The target is an anti-anti-sigma factor from Amycolatopsis.

Target sequence: MSTPFTTSLGEAPDGGRVLTLTGEIDLTNVEELRTALDLATRDVRPVTVDLTRVEYLDSSGLTSLFAYTDDHELRIVASSLLARVLNVSGLTQVADVTIVD

Starting binder, the first incumbent: SNKEIALLVMLTLLFGGEVEKRRKESGGKKRREAEEILKIVSRFLRNFSSGKIRPEEEIIRQQRETLNLAIKYLIKYA

Predicted complex (target, then binder):
Amino acid sequence: MSTPFTTSLGEAPDGGRVLTLTGEIDLTNVEELRTALDLATRDVRPVTVDLTRVEYLDSSGLTSLFAYTDDHELRIVASSLLARVLNVSGLTQVADVTIVD
Amino acid sequence: SNKEIALLVMLTLLFGGEVEKRRKESGGKKRREAEEILKIVSRFLRNFSSGKIRPEEEIIRQQRETLNLAIKYLIKYA
């Protein structure tokens, strides 16, 4: 049984927004992801998308993240588990991606 | 839409290329799994380029399924 998908929106000490995602992202929950991204990006403040607790990210999650890079300043923090996927997709070229572990 | 399809094809080419790189570096089960994924990617790309008219929803669904096999492989062997 995979970790349940959850979203949590908070504030960073610098005044930016932090959207924390947990579990597996796929077609069963990508609309929840998009709703959370819409809320996190509703103003001009920088948004950090914290993927460090995400165990799996499929094409629907990837394309959803891409959709928010054109008009918003996104920072993405992820574990080494997703590093190759994020790099190969080219998301690292249009968002500020940091790998932590 | 044509924009969505173009993005998914580009991602499939990028992820297919990475799976091919991993196939060359791998042996045993990891290599065999990569070979199976690459057969599926190749079949999709040949069918996509064939000029056969297909419903857009079917193309997108098949494209996402194909792409997800490559993504799952790279995460499994991250």
């Amino acid at each position: 049984m995979s970790t349940p998908f959850t979203t949590s929106l908070g504030e960073a000490p610098d005044g930016g927004r932090v959207l924390t995602l947990t579990g597996e992202i796929d077609l069963t929950n990508v609309e929840e992801l998009r709703t959370a991204l819409d809320l996190a990006t509703r103003d001009v403040r920088p948004v950090t998308v914290d993927l460090t607790r995400v165990e799996y990210l499929d094409s629907s999650g990837l394309t959803s993240l891409f959709a928010y890079t054109d008009d918003h300043e996104l920072r993405i923090v992820a574990s080494s588990l997703l590093a190759r996927v994020l790099n190969v997709s080219g998301l690292t070229q249009v968002a500020d991606v940091t790998i932590v572990d | 839409s044509n924009k969505e399809i173009a993005l998914l094809v580009m991602l499939t080419l990028l992820f297919g290329g990475e799976v091919e790189k991993r196939r060359k570096e791998s042996g045993g089960k990891k290599r065999r799994e990569a070979e199976e994924i690459l057969k599926i990617v190749s079949r999709f790309l040949r069918n996509f380029s064939s000029g056969k008219i297909r419903p857009e929803e079917e193309i997108i669904r098949q494209q996402r399924e194909t792409l997800n096999l490559a993504i799952k492989y790279l995460i499994k062997y991250a």

Structures and outcomes alike come from a structure prediction model, not from measurement, and real binding may differ.

## I71->L/K72->V

What happens when two neighbours on the binder's helix 3 change together? In the incumbent, the binder's I71 rests against D58, S59 and V85 of the target, while K72 lies along the target's Y56. The variant puts leucine at 71 and valine at 72.

The predicted effect is strongly negative, and the incumbent stays. The model no longer settles on a way for the two proteins to dock, so there are no new contacts to read. Valine is much shorter than lysine and may reach Y56 poorly, but the pair cannot say which replacement does the harm.

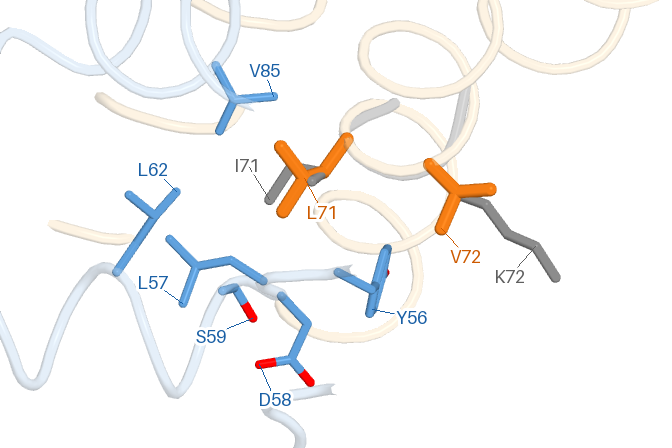
The replacements I71->L and K72->V, with old side chains in gray, new ones in orange and target residues including Y56, D58, S59 and V85 in blue, the variant being laid onto the earlier pose. Only one of the repeated predictions is pictured each time, with dashes for its possible hydrogen bonds; the text follows the consensus of the predictions, so the two can differ.

## M10->R

Does a positive charge suit position 10, on the binder's helix 1? The incumbent's M10 makes no lasting contact with the target. The variant replaces it with arginine.

This variant scores above the incumbent in the model and takes its place, so R10 is carried forward. The new side chain only grazes the target's F66 and S89. Elsewhere, the binder's K3 forms a salt bridge with the target's D70, and L7 now reaches F66 as well as T63. A long, charged side chain is probably more at ease than methionine at a thinly covered edge, though such light contacts explain the gain only in part.

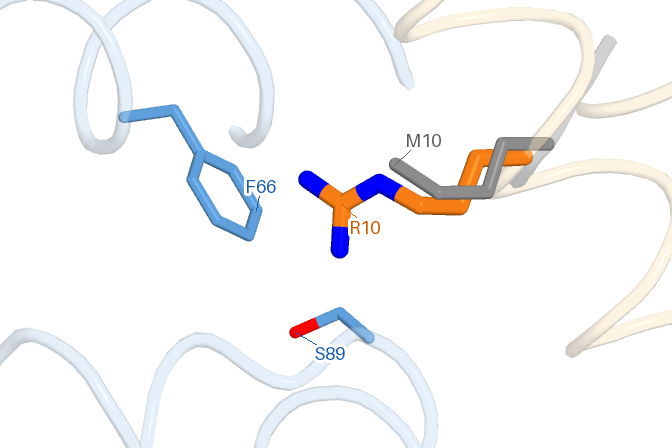
The binder replacement M10->R beside F66 and S89 of the target.

## L7->V

How much does one carbon matter? The binder's L7, on helix 1, touches T63 and F66 of the target. Here valine, a slightly shorter hydrophobic residue, takes its place.

Binding is predicted to diminish by a large margin, and the incumbent holds. V7 keeps only a faint contact with T63 and loses F66 altogether. The salt bridge between the binder's K3 and the target's D70 goes too. The likely reason is size: valine seems too small to fill the space that leucine fills.

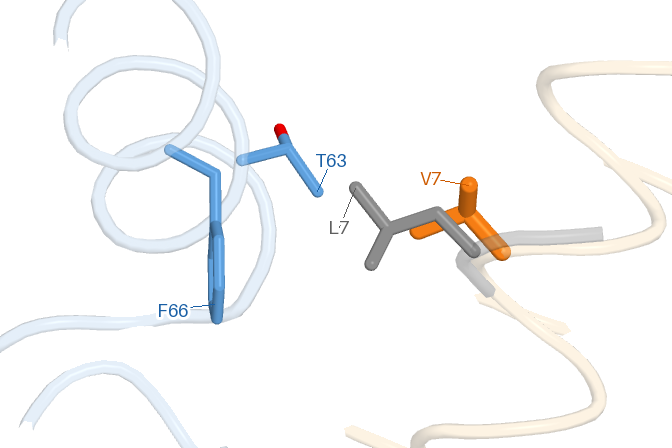
The binder replacement L7->V near T63 and F66 of the target.

## L7->W/L11->G

What if one side chain grows while another, further along the same helix, disappears? The binder's L7 meets the target's T63 and F66, and L11 sits against S89. The variant has tryptophan at 7 and glycine at 11.

The modelled interaction gets weaker, a plain loss, and the incumbent remains. W7 finds L62 and F66 on the target but leaves T63. G11, with no side chain, touches nothing, and K3's salt bridge with D70 is lost. Missing hydrophobic surface at 11 probably contributes, though with two replacements the blame cannot be divided.

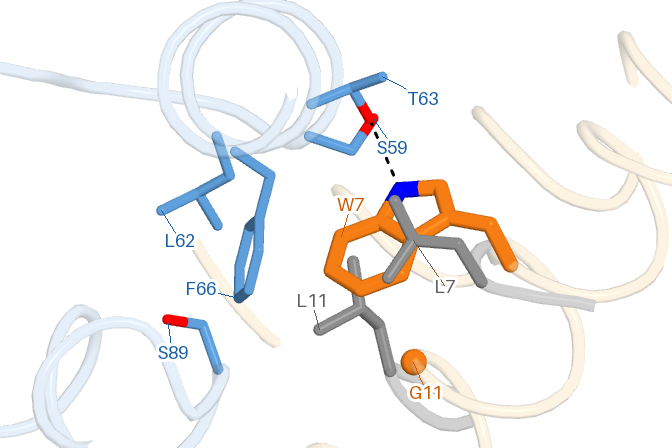
The binder replacements L7->W and L11->G, with L62, T63, F66 and S89 of the target.

## R10->I

Position 10 now holds arginine, which lightly brushes F66 and S89 of the target. Would an uncharged, hydrophobic isoleucine serve as well?

The model puts this variant below the incumbent, a plain drop, so R10 stays. I10 has no lasting contact with the target, and the salt bridge between the binder's K3 and the target's D70 disappears. Like the original methionine, isoleucine lacks arginine's charge and its reach, which may be why both score lower here.

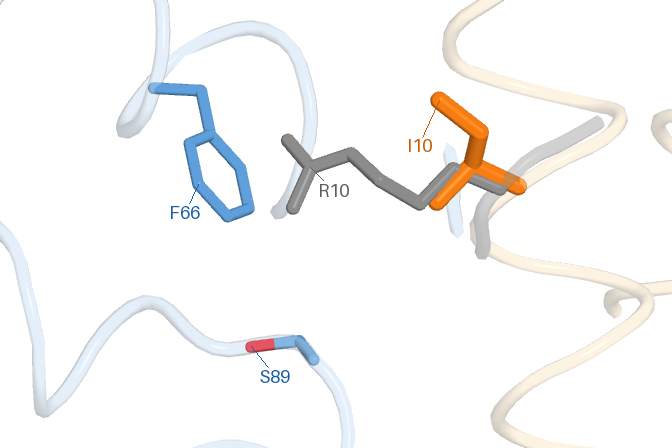
The binder replacement R10->I near F66 and S89 of the target.

## A78->P

Does the very last residue of the binder matter? A78 lies in the loop after helix 3 and touches the target's L81. The variant ends in proline instead.

The predicted strength hardly moves, and the incumbent is kept. P78 loses L81, K3 loses its salt bridge with the target's D70, and E18 no longer lies against R84. Those losses would suggest a penalty, yet none appears, and the contacts do not explain why. They do caution against reading too much into the K3 salt bridge alone.

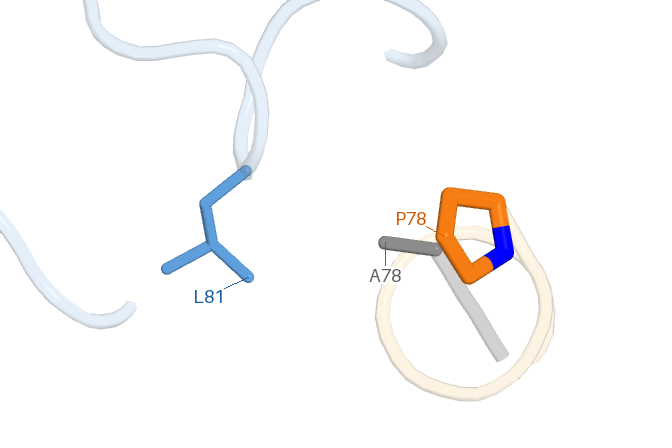
The binder replacement A78->P at the chain's end, near L81 of the target.

## L11->G

What does L11 contribute when it is the only residue changed? This helix 1 leucine of the binder rests on the target's S89. Glycine removes its side chain entirely.

Predicted binding falls sharply, and the incumbent stands. G11 touches nothing, and the damage spreads: the binder's L7 loses both T63 and F66, and K3 loses D70. Glycine takes away hydrophobic surface and also tends to loosen a helix, either of which could unsettle the neighbours. The earlier variant with tryptophan at 7 loses less ground, so the larger side chain there may partly compensate.

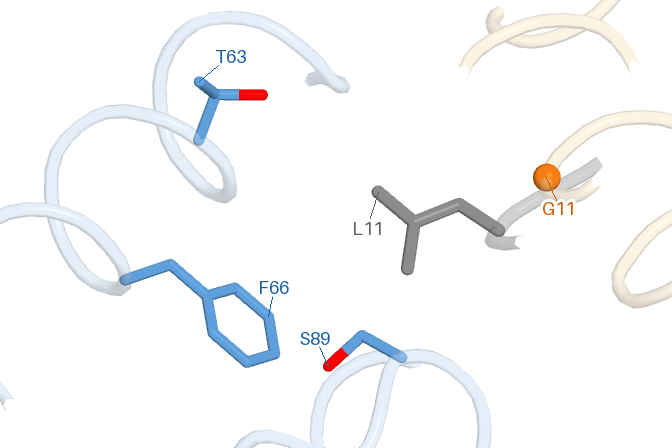
The binder replacement L11->G, with T63, F66 and S89 of the target.

## F15->T

Can a small, polar side chain stand in for an aromatic one? The binder's F15, on helix 1, spans four target residues: L62, V85, V88 and S89. The variant carries threonine here.

Binding is predicted to weaken plainly, though not drastically, and F15 remains. T15 retains only a slight touch on V88. Other binder residues pick up some contact, with L11 reaching L62, R22 reaching R84 and L74 reaching V85. Threonine is probably too small and too polar to replace the broad hydrophobic face of phenylalanine, and the new contacts do not make up the difference.

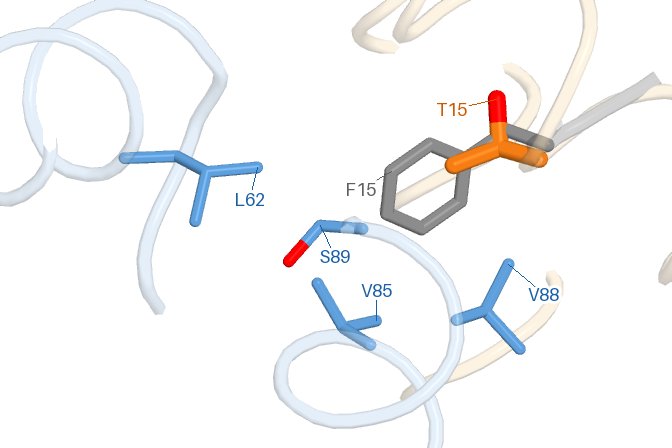
The binder replacement F15->T, facing L62, V85, V88 and S89 of the target.

## E18->D/I71->L

What if both replacements are conservative? The binder's E18, on helix 1, lies against R84 and V88 of the target and forms a salt bridge with R84. On helix 3, I71 meets D58, S59 and V85. The variant shortens the acid to aspartate and swaps isoleucine for leucine.

The predicted effect is negative, and large. The incumbent is unchanged. Strikingly, D18 and L71 keep every contact their predecessors had, salt bridge included, so the contacts do not account for the fall. Nor can the pair show which replacement matters more.

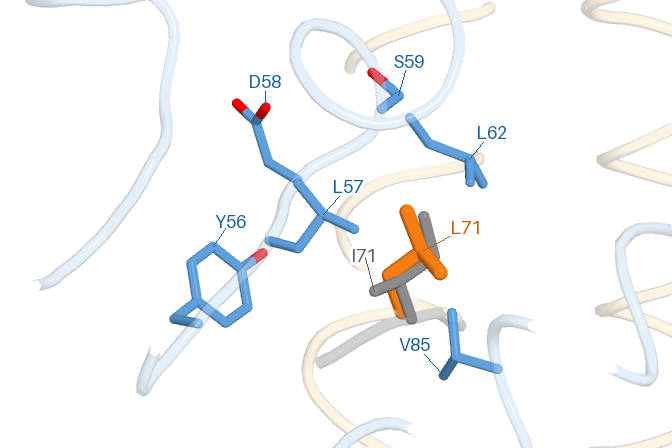
The binder replacement I71->L from this variant, near D58, S59 and V85 of the target.

## Q63->A/N68->D

Should an acid sit close to another acid? On the binder's helix 3, Q63 makes no lasting contact, while N68 hydrogen-bonds to S59 of the target, including its backbone. The variant places alanine at 63 and aspartate at 68, near the target's D58.

The variant is predicted to boost binding, and it becomes the new incumbent, carrying A63 and D68 forward. D68 keeps the hydrogen bonds to S59 despite the like charge of D58 nearby. A63 still touches nothing. The contacts offer no clear reason for the gain, and the two replacements share the credit.

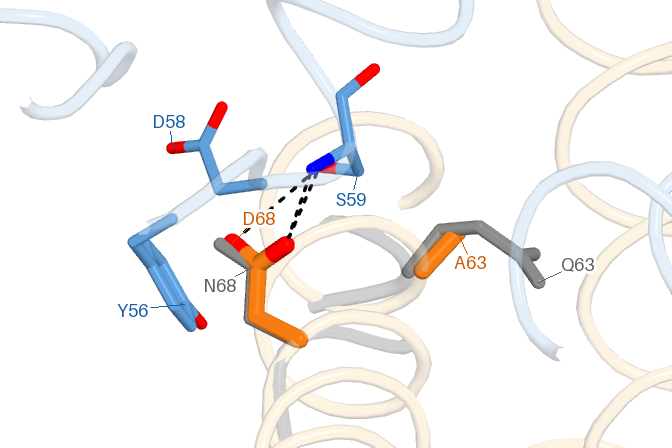
The binder replacements N68->D and Q63->A, with Y56, D58 and S59 of the target.

## L14->Q/K72->L

What happens when one position turns polar and another turns hydrophobic? The binder's L14, on helix 1, has marginal contact with V88 and S89 of the target. K72, on helix 3, lies against Y56. They become glutamine and leucine.

The modelled interaction stays level, and the incumbent is retained. Q14 makes the same marginal contacts, L72 still covers Y56, and the binder's R10 gains a hydrogen bond to the backbone of S89. Leucine can meet an aromatic ring through its hydrophobic surface, which may be why the lysine is not missed.

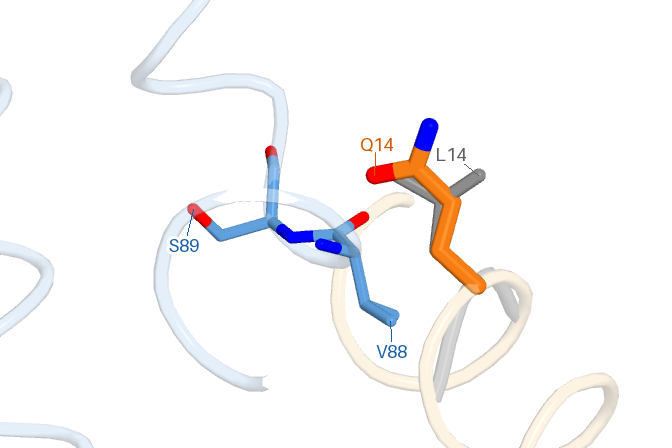
The binder replacement L14->Q, near V88 and S89 of the target.

## K72->R

Does the kind of positive charge matter beside a tyrosine? The binder's K72 rests on the target's Y56, and here arginine replaces it with no other change.

No real difference is predicted, and the incumbent keeps its lysine. R72 lies against Y56 just as K72 does. Both side chains are long and positively charged, so similar behaviour is a reasonable expectation.

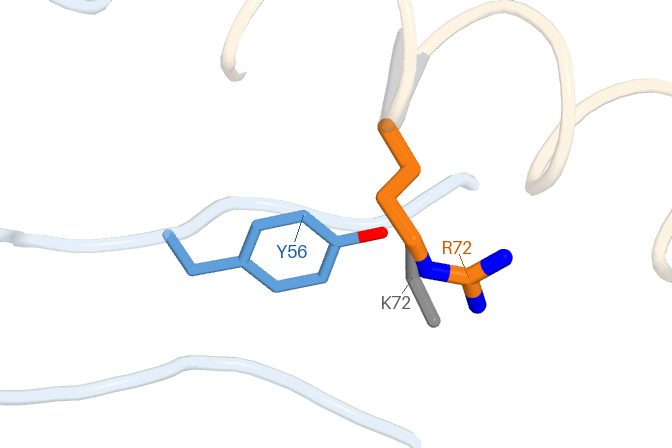
The binder replacement K72->R against Y56 of the target.

## E18->L/K72->R

What becomes of the interface if the acid on helix 1 turns hydrophobic? The binder's E18 touches R84 and V88 of the target and pairs its charge with R84. K72 sits on Y56. The variant has leucine at 18 and arginine at 72.

It scores far below the incumbent in the model, which is no longer sure how the partners dock. The incumbent is kept. Since K72->R alone leaves the prediction level, suspicion falls on leucine, which cannot form a salt bridge with R84.

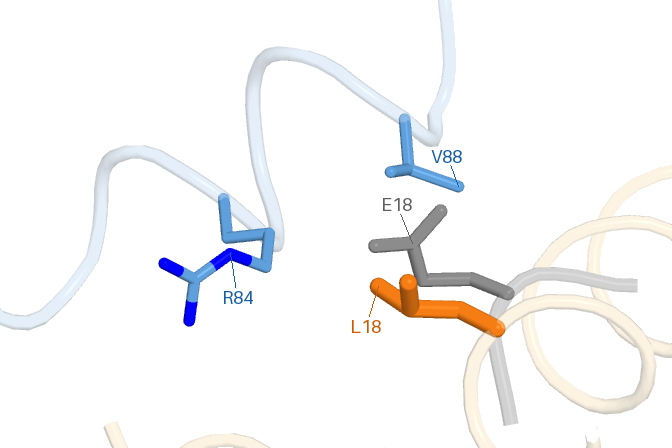
The binder replacement E18->L, near R84 and V88 of the target.

## L8->S/A78->F

Could a large aromatic residue find a place at the end of the binder? A78 touches the target's L81, and L8, on helix 1, just grazes T63. The variant puts serine at 8 and phenylalanine at 78.

Binding is predicted to diminish greatly, so neither replacement is kept. The binder shifts on the target. S8 touches nothing and F78 only skims R84. The binder's E35 gains a salt bridge with R84, but R31 brings a like charge near it, L7 loses T63 and F66, and L11 loses S89. Bulk at 78 or lost hydrophobic surface at 8 could be involved, and the pair does not separate them.

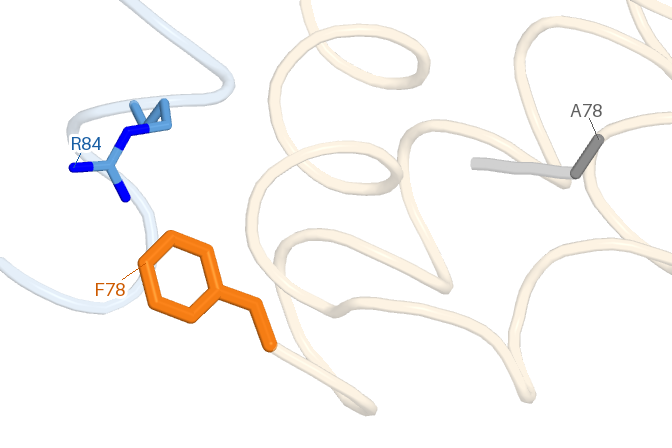
The binder replacement A78->F near R84 of the target, with the old binder laid onto the new pose.

## L7->F/I75->K

What if a leucine becomes aromatic while an isoleucine becomes charged? The binder's L7 contacts T63 and F66 of the target. I75, on helix 3, sits among Y56, L81, L82 and V85. Phenylalanine and lysine take their places.

The predicted effect is heavily negative, and the incumbent stays put. The model finds no docking it trusts. A charged lysine is probably a poor match for such a hydrophobic pocket, though F7 may share the blame.

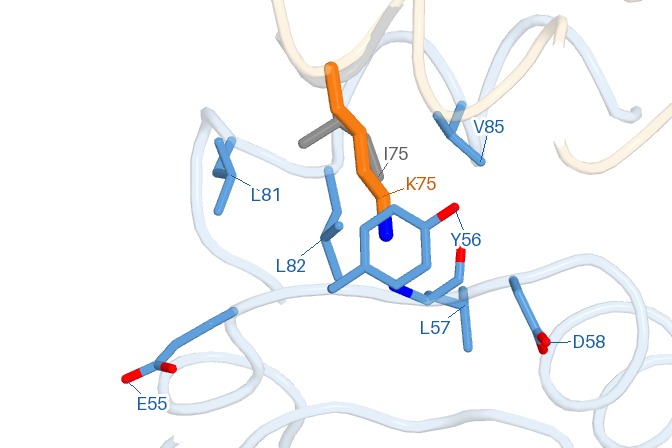
The binder replacement I75->K, laid onto the earlier pose near Y56, L81, L82 and V85 of the target.

## E18->L

And if leucine at 18 is the only change? The glutamate it replaces on the binder's helix 1 holds R84 of the target by a salt bridge and also touches V88.

The modelled interaction again becomes much weaker, without a dependable pose, and E18 is retained. This variant isolates the replacement: leucine at 18 is enough to cause a large predicted loss. Losing the negative charge opposite R84 is the likely reason.

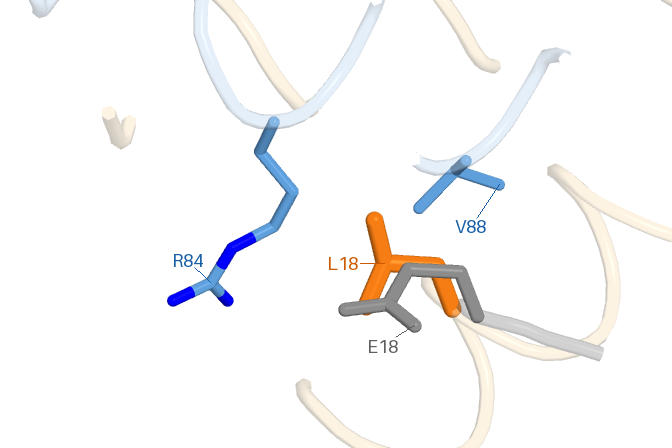
The single binder replacement E18->L, near R84 and V88 of the target.

## L8->K/I71->R

Can positive charges be accommodated on both helices at once? The binder's L8 has a slight contact with T63 of the target, and I71 now lies against S59 and V85. The variant has lysine at 8 and arginine at 71.

It lands far below the incumbent by the model's reckoning, again with no trustworthy docking, and the incumbent survives. Placing charge where hydrophobic side chains sat is the probable trouble, but the two positions cannot be told apart.

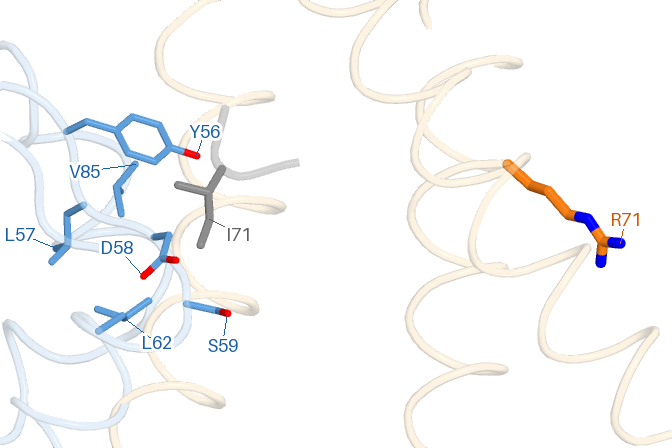
The binder replacement I71->R, laid onto the earlier pose near S59 and V85 of the target.

## R22->M/R64->M

What do two arginines do that methionine cannot, or the reverse? On helix 1, the binder's R22 sits close to R84 of the target, like charge beside like charge. On helix 3, R64 hydrogen-bonds to S59, including its backbone, and to T63. Both become methionine.

Binding is predicted to improve plainly, and the variant becomes the incumbent with both methionines. M22 now lies against R84 and M64 against S60. The binder's L74 gains R84 and V85, while I71 gives up V85. Removing the charge clash at R84 may outweigh the lost hydrogen bonds, but the two replacements are not separated.

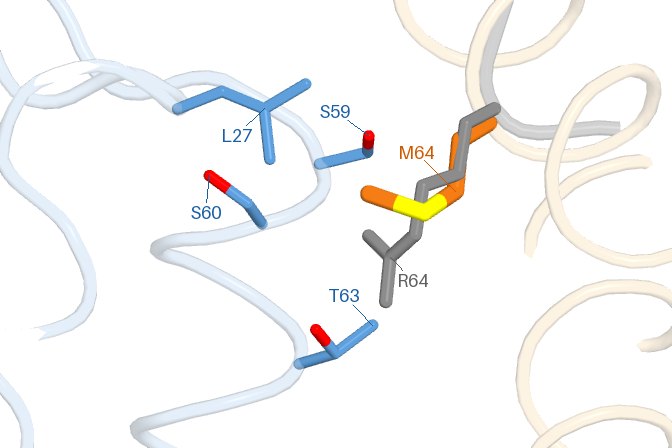
The binder replacement R64->M, with S59, S60 and T63 of the target.

## K72->R/A78->N

Does a polar ending help the binder hold on? K72 covers the target's Y56, and A78 touches L81. The variant carries arginine and asparagine.

The prediction stays about level, and the incumbent is unchanged. R72 still covers Y56. N78 keeps L81 and adds a hydrogen bond to the backbone of S80, while the binder's L74 reaches V88. Extra contacts at the chain's end seem to be worth little here, perhaps because the end is free to move.

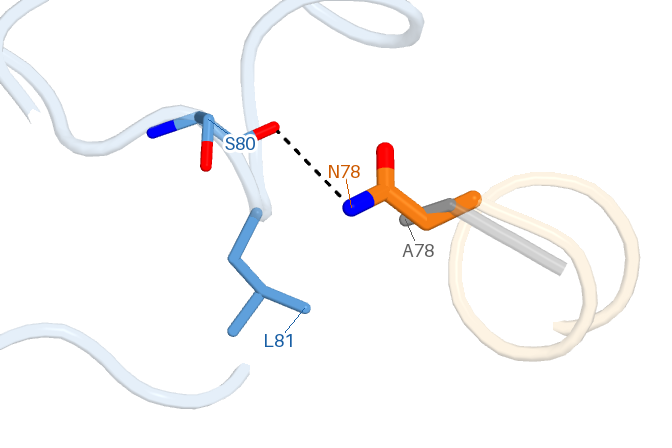
The binder replacement A78->N, near S80 and L81 of the target.

## The final design

The overall best is the incumbent left standing, with R10, M22, A63, M64 and D68. Its predicted improvement over the starting design is large, and the model is confident of its interface.

Final binder: SNKEIALLVRLTLLFGGEVEKMRKESGGKKRREAEEILKIVSRFLRNFSSGKIRPEEEIIRQAMETLDLAIKYLIKYA

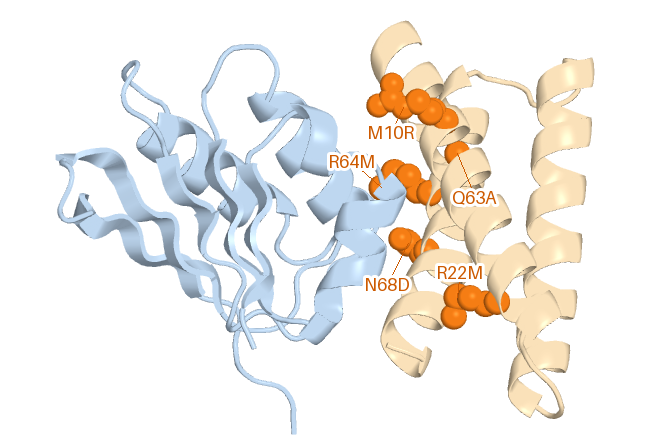
The whole final complex, with the target in pale blue, the binder in pale orange and the side chains that differ from the start as orange spheres.

## What this target wants from a binder

The predictions favor a hydrophobic stripe along helix 1. Leucine suits positions 7 and 11, facing the target's T63, F66 and S89, and phenylalanine suits 15, over L62, V85, V88 and S89. Trimming any of them is costly. Position 18 needs a negative charge for R84. Glutamate is the safe choice, since leucine fails alone and aspartate was seen only beside I71->L.

On helix 3, isoleucine at 75 fits the hydrophobic patch of Y56, L81, L82 and V85, and lysine there looks unwise, though it was tried only with L7->F. Isoleucine at 71 is best left alone: leucine and arginine both accompany large losses, but never as single changes. Position 72 wants a side chain long enough to cover Y56, and lysine, arginine and leucine all serve. Valine remains doubtful.

Aspartate at 68 keeps the hydrogen bonds to S59 and arrives with a gain shared with A63. Methionine at 22 and 64 is favored as a pair, which suggests keeping positive charge away from R84. Arginine at 10 is preferred to methionine or isoleucine.

The end of the chain is forgiving. Proline at 78 changes little, as does asparagine alongside K72->R, while phenylalanine coincides with a shifted pose and a replacement at 8. What to avoid, then, is lost hydrophobic surface on helix 1, a missing acid at 18, and charge placed among the target's hydrophobic residues.